The target is heat shock protein 15 from Pseudomonadota.

Target sequence: MEERIRLDKWLWAARFFKTRQLAVEAIQGGKVHYKGQRVKPSRTVDIGAEVRITQGEVERVVIVKGLSKQRRPASEARLLYQETEESVRRREEMAEMRRMEAPRPGMRPTKRERRKIVRFKGKNMV

Starting nanobody (VHH), numbered sequentially along the chain: QVQLVESGGGLVQAGDSLRLSCAASGRTSDILMMAWFRQAPGKEREFVAAISSSGSTTYYADSVRGRFTISKDNAKNTVNLRMNSLKSEDTAIYYCAASDISVGRAELISLLDFYWGQGTQVTVSS

Structure prediction before any mutation:
């Protein structure tokens, strides 16, 4: 009972979406994968599960670290998950690539500049 | 909104066993984790043990692992701490705690916001 938290509610409690309805829509639209698969919004969340969340052009892969039935302040919501190091690195690489490819007046973007993108290890909070 | 009442504290000899109980009442339906903490004179309150609301997952501080057992009575909203092989270092006020967040790692438990009981004294004489 108390450990049965729906995926849509968990995403809202962890502050990935501002409302449960937005979380439901994201799941149904294929923007959320649970343990590598599409699932119903009602899927019960397990601690240790991998969740992939796409919001616009940004993708996050997180491991469930906690559960809550309530939407809590951001500091407590951060206890509910841990983004994987690979996910952080991938997001940073994609953001750098998008910045290097964006056209600007007077600029001539080069493909060579993208080859300088450097992988960085994200720091987990200690 | 949640009331926690500890019982079972007392004076015992080193090597003895003792059982603490915590009864939860009030708005307990949102509680996802219950825990025991302790505070020795002049020290900070420290984590001892925790259990998920379903009873399926338990956590222990290193200092008590193998000696203390946390368990939950599903029917009574009661959490117990069986303390075996007590040492003088276990002397403290023991507090029952409850949270509406459940986390999967012991080191995160101390970061949670808890409802607290009044505490029960455990004194271990050598």
């Amino acid at each position: 009972m108390e450990e049965r938290i729906r995926l849509d509610k968990w995403l809202w409690a962890a502050r990935f979406f501002k409302t449960r309805q937005l979380a439901v829509e994201a799941i149904q639209g294929g923007k959320v994968h649970y343990k590598g698969q599409r699932v119903k919004p009602s899927r019960t969340v397990d601690i240790g599960a991998e969740v992939r969340i796409t919001q616009g052009e940004v993708e996050r892969v997180v491991i469930v670290k906690g559960l809550s039935k309530q939407r809590r302040p951001a500091s407590e919501a951060r206890l509910l998950y841990q983004e994987t190091e690979e996910s952080v690195r991938r997001r940073e690489e994609m953001a750098e690539m998008r910045r290097m490819e964006a056209p600007r007046p007077g600029m001539r973007p080069t493909k060579r500049e993208r080859r300088k993108i450097v992988r960085f290890k994200g720091k987990n909070m200690v | 909104q949640v009331q926690l009442v500890e019982s079972g504290g007392g004076l015992v000899q080193a090597g003895d066993s003792l059982r603490l109980s915590c009864a939860a009442s009030g708005r307990t339906s949102d509680i996802l984790m219950m825990a025991w903490f302790r505070q020795a004179p002049g020290k900070e309150r420290e984590f001892v043990a925790a259990i998920s609301s379903s009873g399926s997952t338990t956590y222990y501080a290193d200092s008590v692992r193998g000696r203390f057992t946390i368990s939950k009575d599903n029917a009574k909203n009661t959490v117990n701490l069986r303390m075996n092989s007590l040492k003088s270092e276990d002397t403290a006020i023991y507090y029952c705690a409850a949270s509406d967040i459940s986390v999967g790692r012991a080191e995160l438990i101390s970061l949670l916001d808890f409802y607290w009981g009044q505490g029960t004294q455990v004194t271990v004489s050598s």

All structures and outcomes here are computed predictions, not lab measurements.

Thr28Glu+Gly104Asn is predicted to render the binder less potent at binding the target than the starting design. In the binder, Thr28 of CDR1 has no stable contact, while Gly104 of CDR3 forms a backbone-to-backbone hydrogen bond with target Lys65. The candidate cannot be placed reliably on the target, so the loss cannot be traced to either edit. The starting design remains the running best.

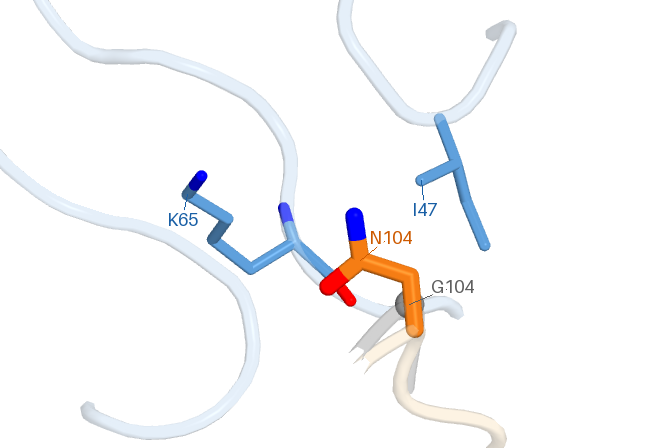
Gly104Asn beside target Ile47 and Lys65, with the old side chain gray, the new one orange and target residues blue. These views use one predicted model apiece and draw its polar contacts as dashes; some don't hold up in repeat predictions, and the text doesn't count them.

With Ser29Arg+Ser53Arg+Ser102Tyr+Val103Asp, the prediction is much worse binding. Beforehand, binder Ser29 makes a backbone hydrogen bond to target Lys69, and Ser53 in CDR2 grazes target Glu3. In CDR3, Ser102 pairs its backbone with that of target Leu67, and Val103 lightly touches target Ile47, Lys65, Gly66 and Leu79. The candidate has no dependable binding mode and is dropped. A carboxylate in Val103's partly hydrophobic surroundings could be costly, but no edit is isolated.

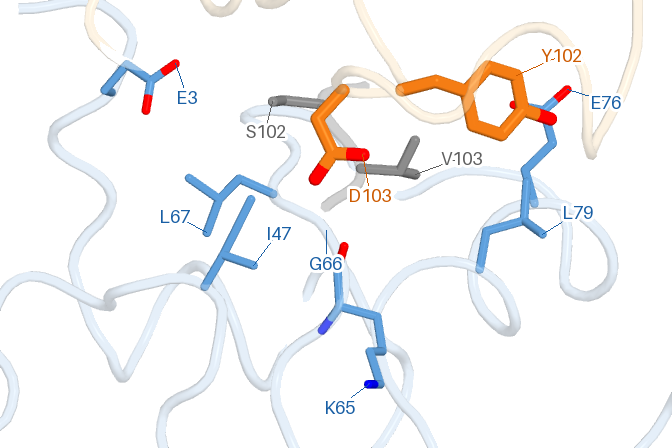
Ser102Tyr+Val103Asp laid onto the earlier design's pose, near target Ile47, Lys65, Leu67 and Leu79.

Ser52Lys+Ser53His is probably indistinguishable from the running best in predicted affinity. Both CDR2 serines only brush target Glu3. His53 does the same, while Lys52 forms a salt bridge with target Glu2. An ion pair on the target's N-terminal loop may gain little over interacting with water. Neither edit is kept.

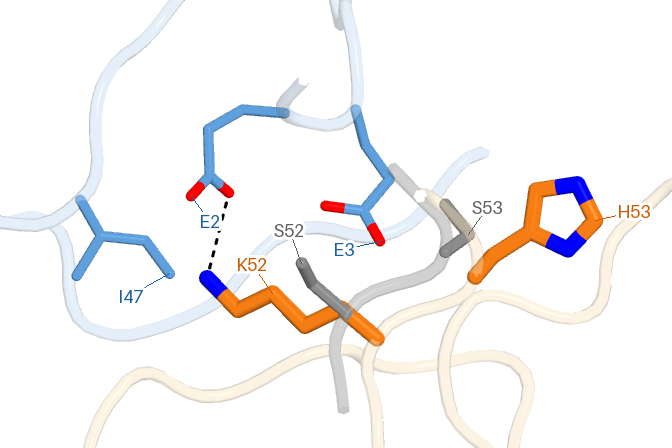
Ser52Lys+Ser53His with target Glu2, Glu3 and Ile47.

Calculations indicate that Gly104Tyr strongly disfavors complex formation. The glycine bonds to the backbone of target Lys65, whereas the tyrosine candidate finds no convincing placement. This single edit suggests that a large side chain fits poorly at this point in CDR3, or that the loop relies on glycine's backbone freedom. Gly104 stays.

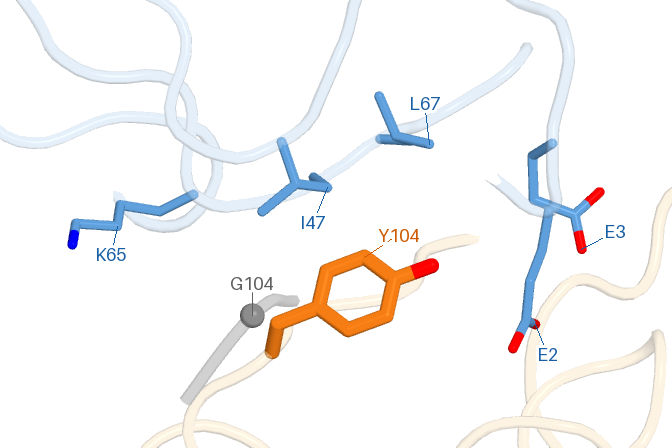
Gly104Tyr with target Ile47, Lys65 and Leu67.

Adding Thr28Ser+Leu32Phe+Ser52Thr+Ser54Thr to the binder is expected to make binding weaker. Of these binder positions, only Leu32 in CDR1 makes substantial contact, resting against target Leu67, Ser68 and Lys69. Thr28 has no steady partner, and the two CDR2 serines skim target Glu3. The new complex is too uncertain to read. A rigid ring may fit less well than leucine, though the other edits could contribute. All are discarded.

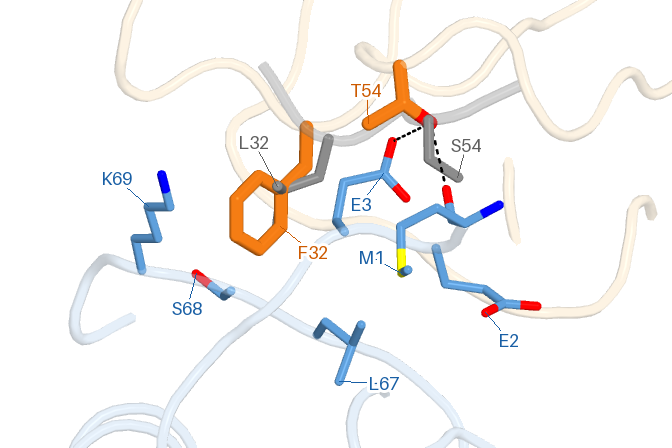
Leu32Phe+Ser54Thr with target Glu3, Leu67, Ser68 and Lys69.

Engineered into the running best, Ser102Arg greatly loosens predicted binding. The serine's main chain hydrogen-bonds to that of target Leu67, but with arginine no reliable complex emerges. Arginine has the same backbone groups, so the likely problem is its long, charged side chain beside a hydrophobic part of the target. The edit is not kept.

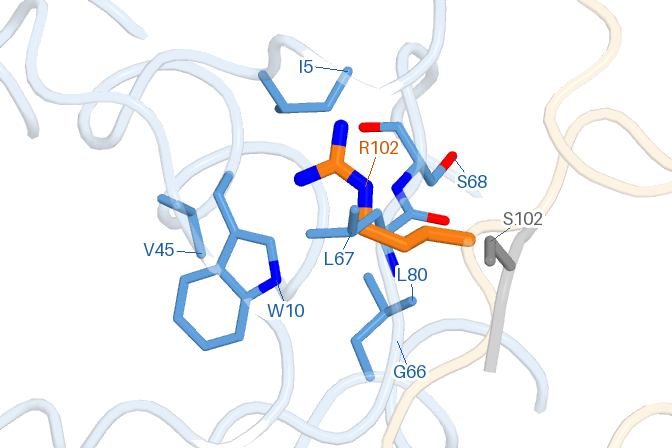
Ser102Arg laid onto the earlier design's pose, among target Ile5, Trp10, Val45, Leu67 and Leu80.

Leu32Ile+Ser102Thr+Leu108Ile+Asp113Thr is predicted to leave the binder far less potent than the running best. Two edits put beta-branched side chains where the binder meets target Leu67, replacing Leu32 and Ser102. Further along CDR3, Leu108 has no lasting contact and Asp113 sits near the like charge of target Glu76. The candidate's placement is unresolved, and it is dropped. Branching close to the backbone may disturb the fit enough to outweigh any relief of repulsion, but the effects cannot be separated.

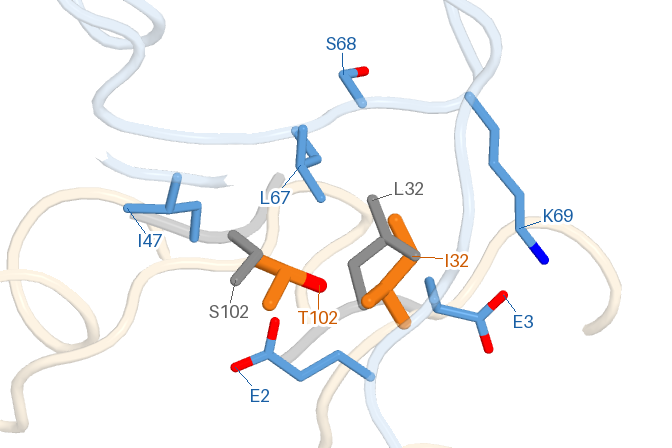
Leu32Ile+Ser102Thr with target Ile47, Leu67, Ser68 and Lys69.

The Leu32Tyr+Val103Tyr candidate, as modelled, binds the target much worse. Bulky phenol rings replace the binder's leucine against target Leu67 to Lys69 and its valine near target Lys65, Gly66 and Leu79. No trustworthy arrangement of the two proteins results. Crowding at either site is plausible, and the starting design is still the running best.

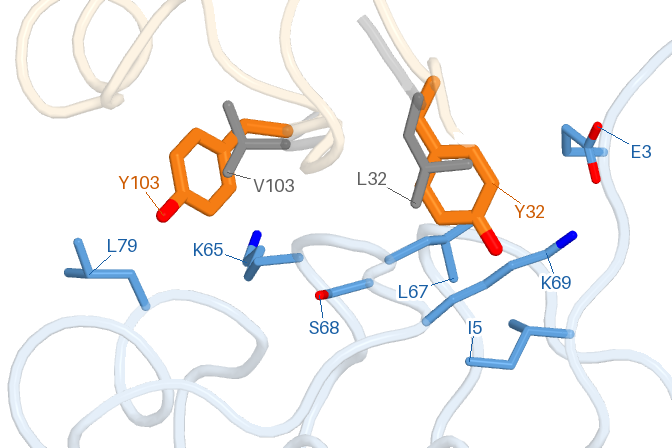
Leu32Tyr+Val103Tyr with target Lys65, Leu67, Ser68, Lys69 and Leu79.

Ser56Asp+Ser102Phe comes out far tighter than the running best in the prediction. Binder Phe102 retains the backbone hydrogen bond with target Leu67 and adds packing against target Glu2, Ile47 and Leu67. The ring seems to cover a hydrophobic patch that serine is too small to reach. In CDR2, Ser56 has no regular contact, and Asp56 lands near the like charge of target Glu2. The contacts therefore point to Phe102, although the pair alone cannot prove it. Both edits enter the running best.

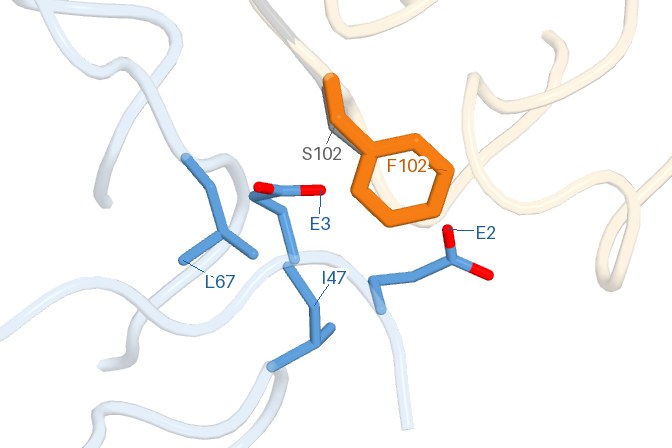
Ser102Phe with target Glu2, Glu3, Ile47 and Leu67.

Calculations indicate that Asp100Glu favors complex formation. In the running best, Asp100 of CDR3 lies against target Arg72, forms a salt bridge with it and makes a backbone hydrogen bond to target Ser68. Glu100 keeps only the salt bridge, so the contacts do not explain the gain. The extra methylene may let the charges meet with less strain. The edit is carried forward.

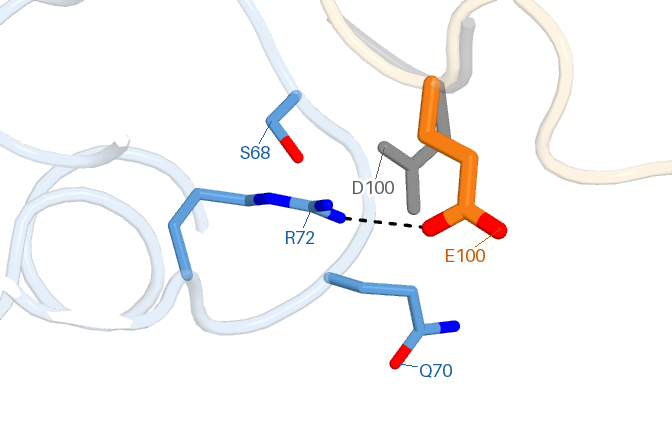
Asp100Glu with target Ser68, Gln70 and Arg72.

Adding Ser54Arg+Gly104Met is expected to make binding much weaker. Binder position 54 trades a hydrogen bond to target Glu2 for packing against target Glu3. Binder Met104 keeps the backbone bond to target Lys65 and also leans on target Ile47, so added contact does not guarantee improvement. Strain from replacing Gly104 would agree with the asparagine and tyrosine candidates, but Arg54 may share the blame. Neither edit is kept.

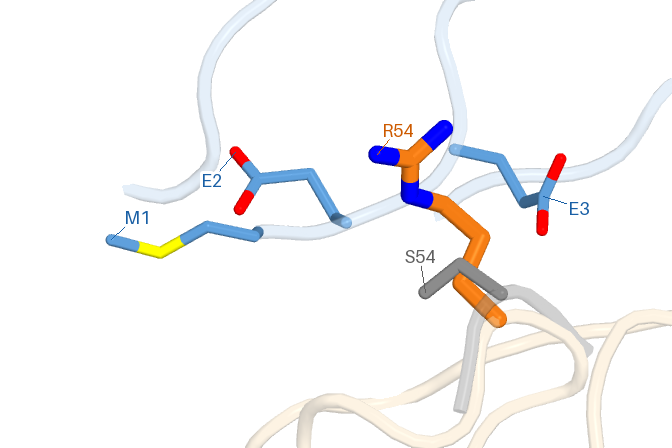
Ser54Arg with target Met1, Glu2 and Glu3.

Introduced into the running best, Phe102Ser loosens computed binding. The backbone bond with target Leu67 survives, but the ring's packing against target Glu2, Ile47 and Leu67 disappears. A new contact between binder Asp56 and target Met1 does not make up for it. This reversion isolates position 102 and shows that the phenylalanine side chain itself contributes, so Phe102 stays.

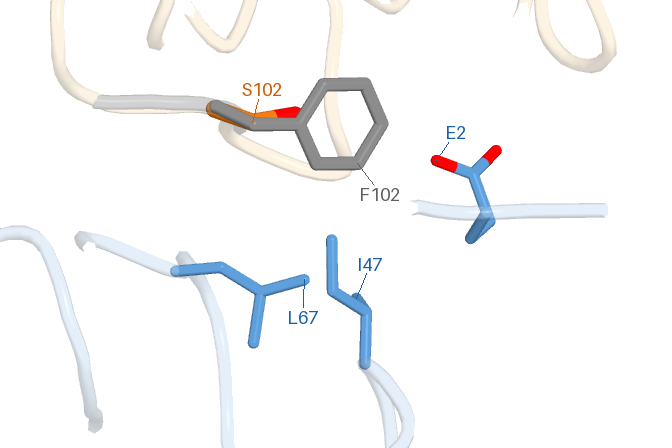
Phe102Ser with target Glu2, Ile47 and Leu67.

Met33Leu+Ser54Gly+Arg105Glu+Asp113Lys is predicted to render the binder more potent than the running best. Two edits reverse charges in CDR3. Arg105 sits near the positive target Lys65, and Glu105 turns that repulsion into a salt bridge. Asp113 sits near the negative target Glu76, and Lys113 rests against that helix residue, though without a salt bridge. Binder position 33 in CDR1 has no steady contact before or after, and Gly54 gives up the serine's hydrogen bond to target Glu2. Better charge matching is the likeliest reason for the gain, but no edit is tested alone. All four are carried forward.

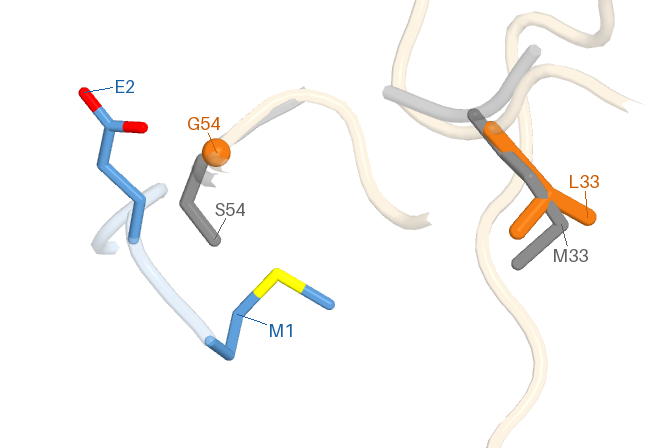
Ser54Gly+Met33Leu with target Met1 and Glu2.

The Phe102Tyr candidate, as modelled, binds the target about the same. Either ring lies against target Ile47 and Leu67, and the backbone bond to Leu67 persists. The aromatic surface appears to be what matters, with the hydroxyl adding no evident contact. This also makes Tyr102 a less likely culprit in the earlier candidate that included Val103Asp. The running best keeps Phe102.

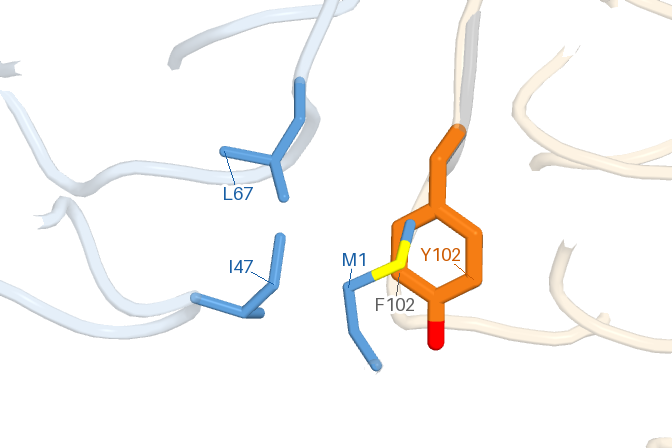
Phe102Tyr with target Met1, Ile47 and Leu67.

Val103Glu+Glu105Trp comes out far looser than the running best in the prediction. Binder Trp105 lies against target Lys65 but cannot form the salt bridge. Binder Glu103, like the valine, only grazes target Lys65, Gly66 and Leu79, so its charge gains no firm partner. The lost ion pair and a carboxylate near a leucine could both be costly. Neither edit is kept.

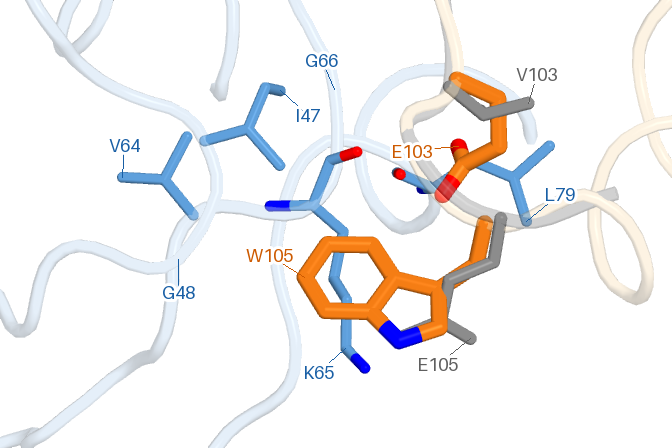
Val103Glu+Glu105Trp with target Ile47, Lys65, Gly66 and Leu79.

The best design overall carries Met33Leu+Ser54Gly+Ser56Asp+Asp100Glu+Ser102Phe+Arg105Glu+Asp113Lys. It is predicted to bind far better than the starting design, and its interface is modelled with confidence.

Final sequence: QVQLVESGGGLVQAGDSLRLSCAASGRTSDILLMAWFRQAPGKEREFVAAISSGGDTTYYADSVRGRFTISKDNAKNTVNLRMNSLKSEDTAIYYCAASEIFVGEAELISLLKFYWGQGTQVTVSS

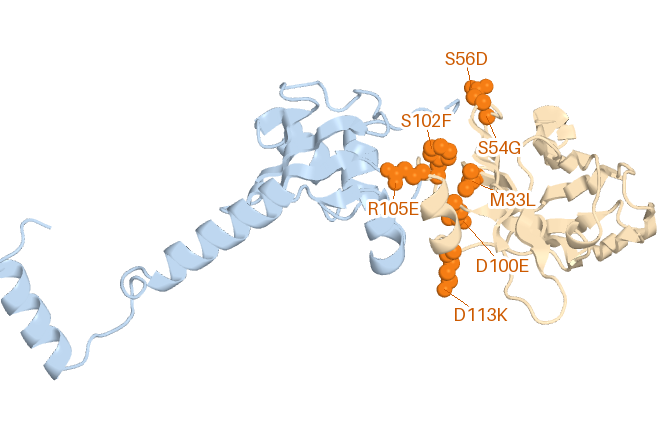
The whole final complex, with the target pale blue, the binder pale orange and side chains that differ from the start as orange spheres.

The predictions favor a binder whose CDR3 pairs with the backbone of a target loop, through binder positions 102 and 104 to target Leu67 and Lys65. Position 102 does best with phenylalanine or tyrosine covering target Ile47 and Leu67, and position 104 with glycine. Aliphatic side chains add packing, with binder Leu32 against target Leu67 to Lys69, and binder Ile101 and Leu111 against the target's helical Leu80 and Leu79. Binder Ser29 and Asp30 supply hydrogen bonds to target Lys69 and Gln70.

The predictions also favor complementary charges: binder Glu100 at target Arg72, Glu105 at target Lys65 and Lys113 at target Glu76, with the last two gains seen only in a combined candidate. Added contacts from CDR2 to the target's N-terminus show no clear benefit. The clearest things to avoid are arginine at binder position 102 and bulk at 104. Combined edits also caution against replacing Leu32, placing acidic or bulky residues at 103, and giving up the salt bridge at 105.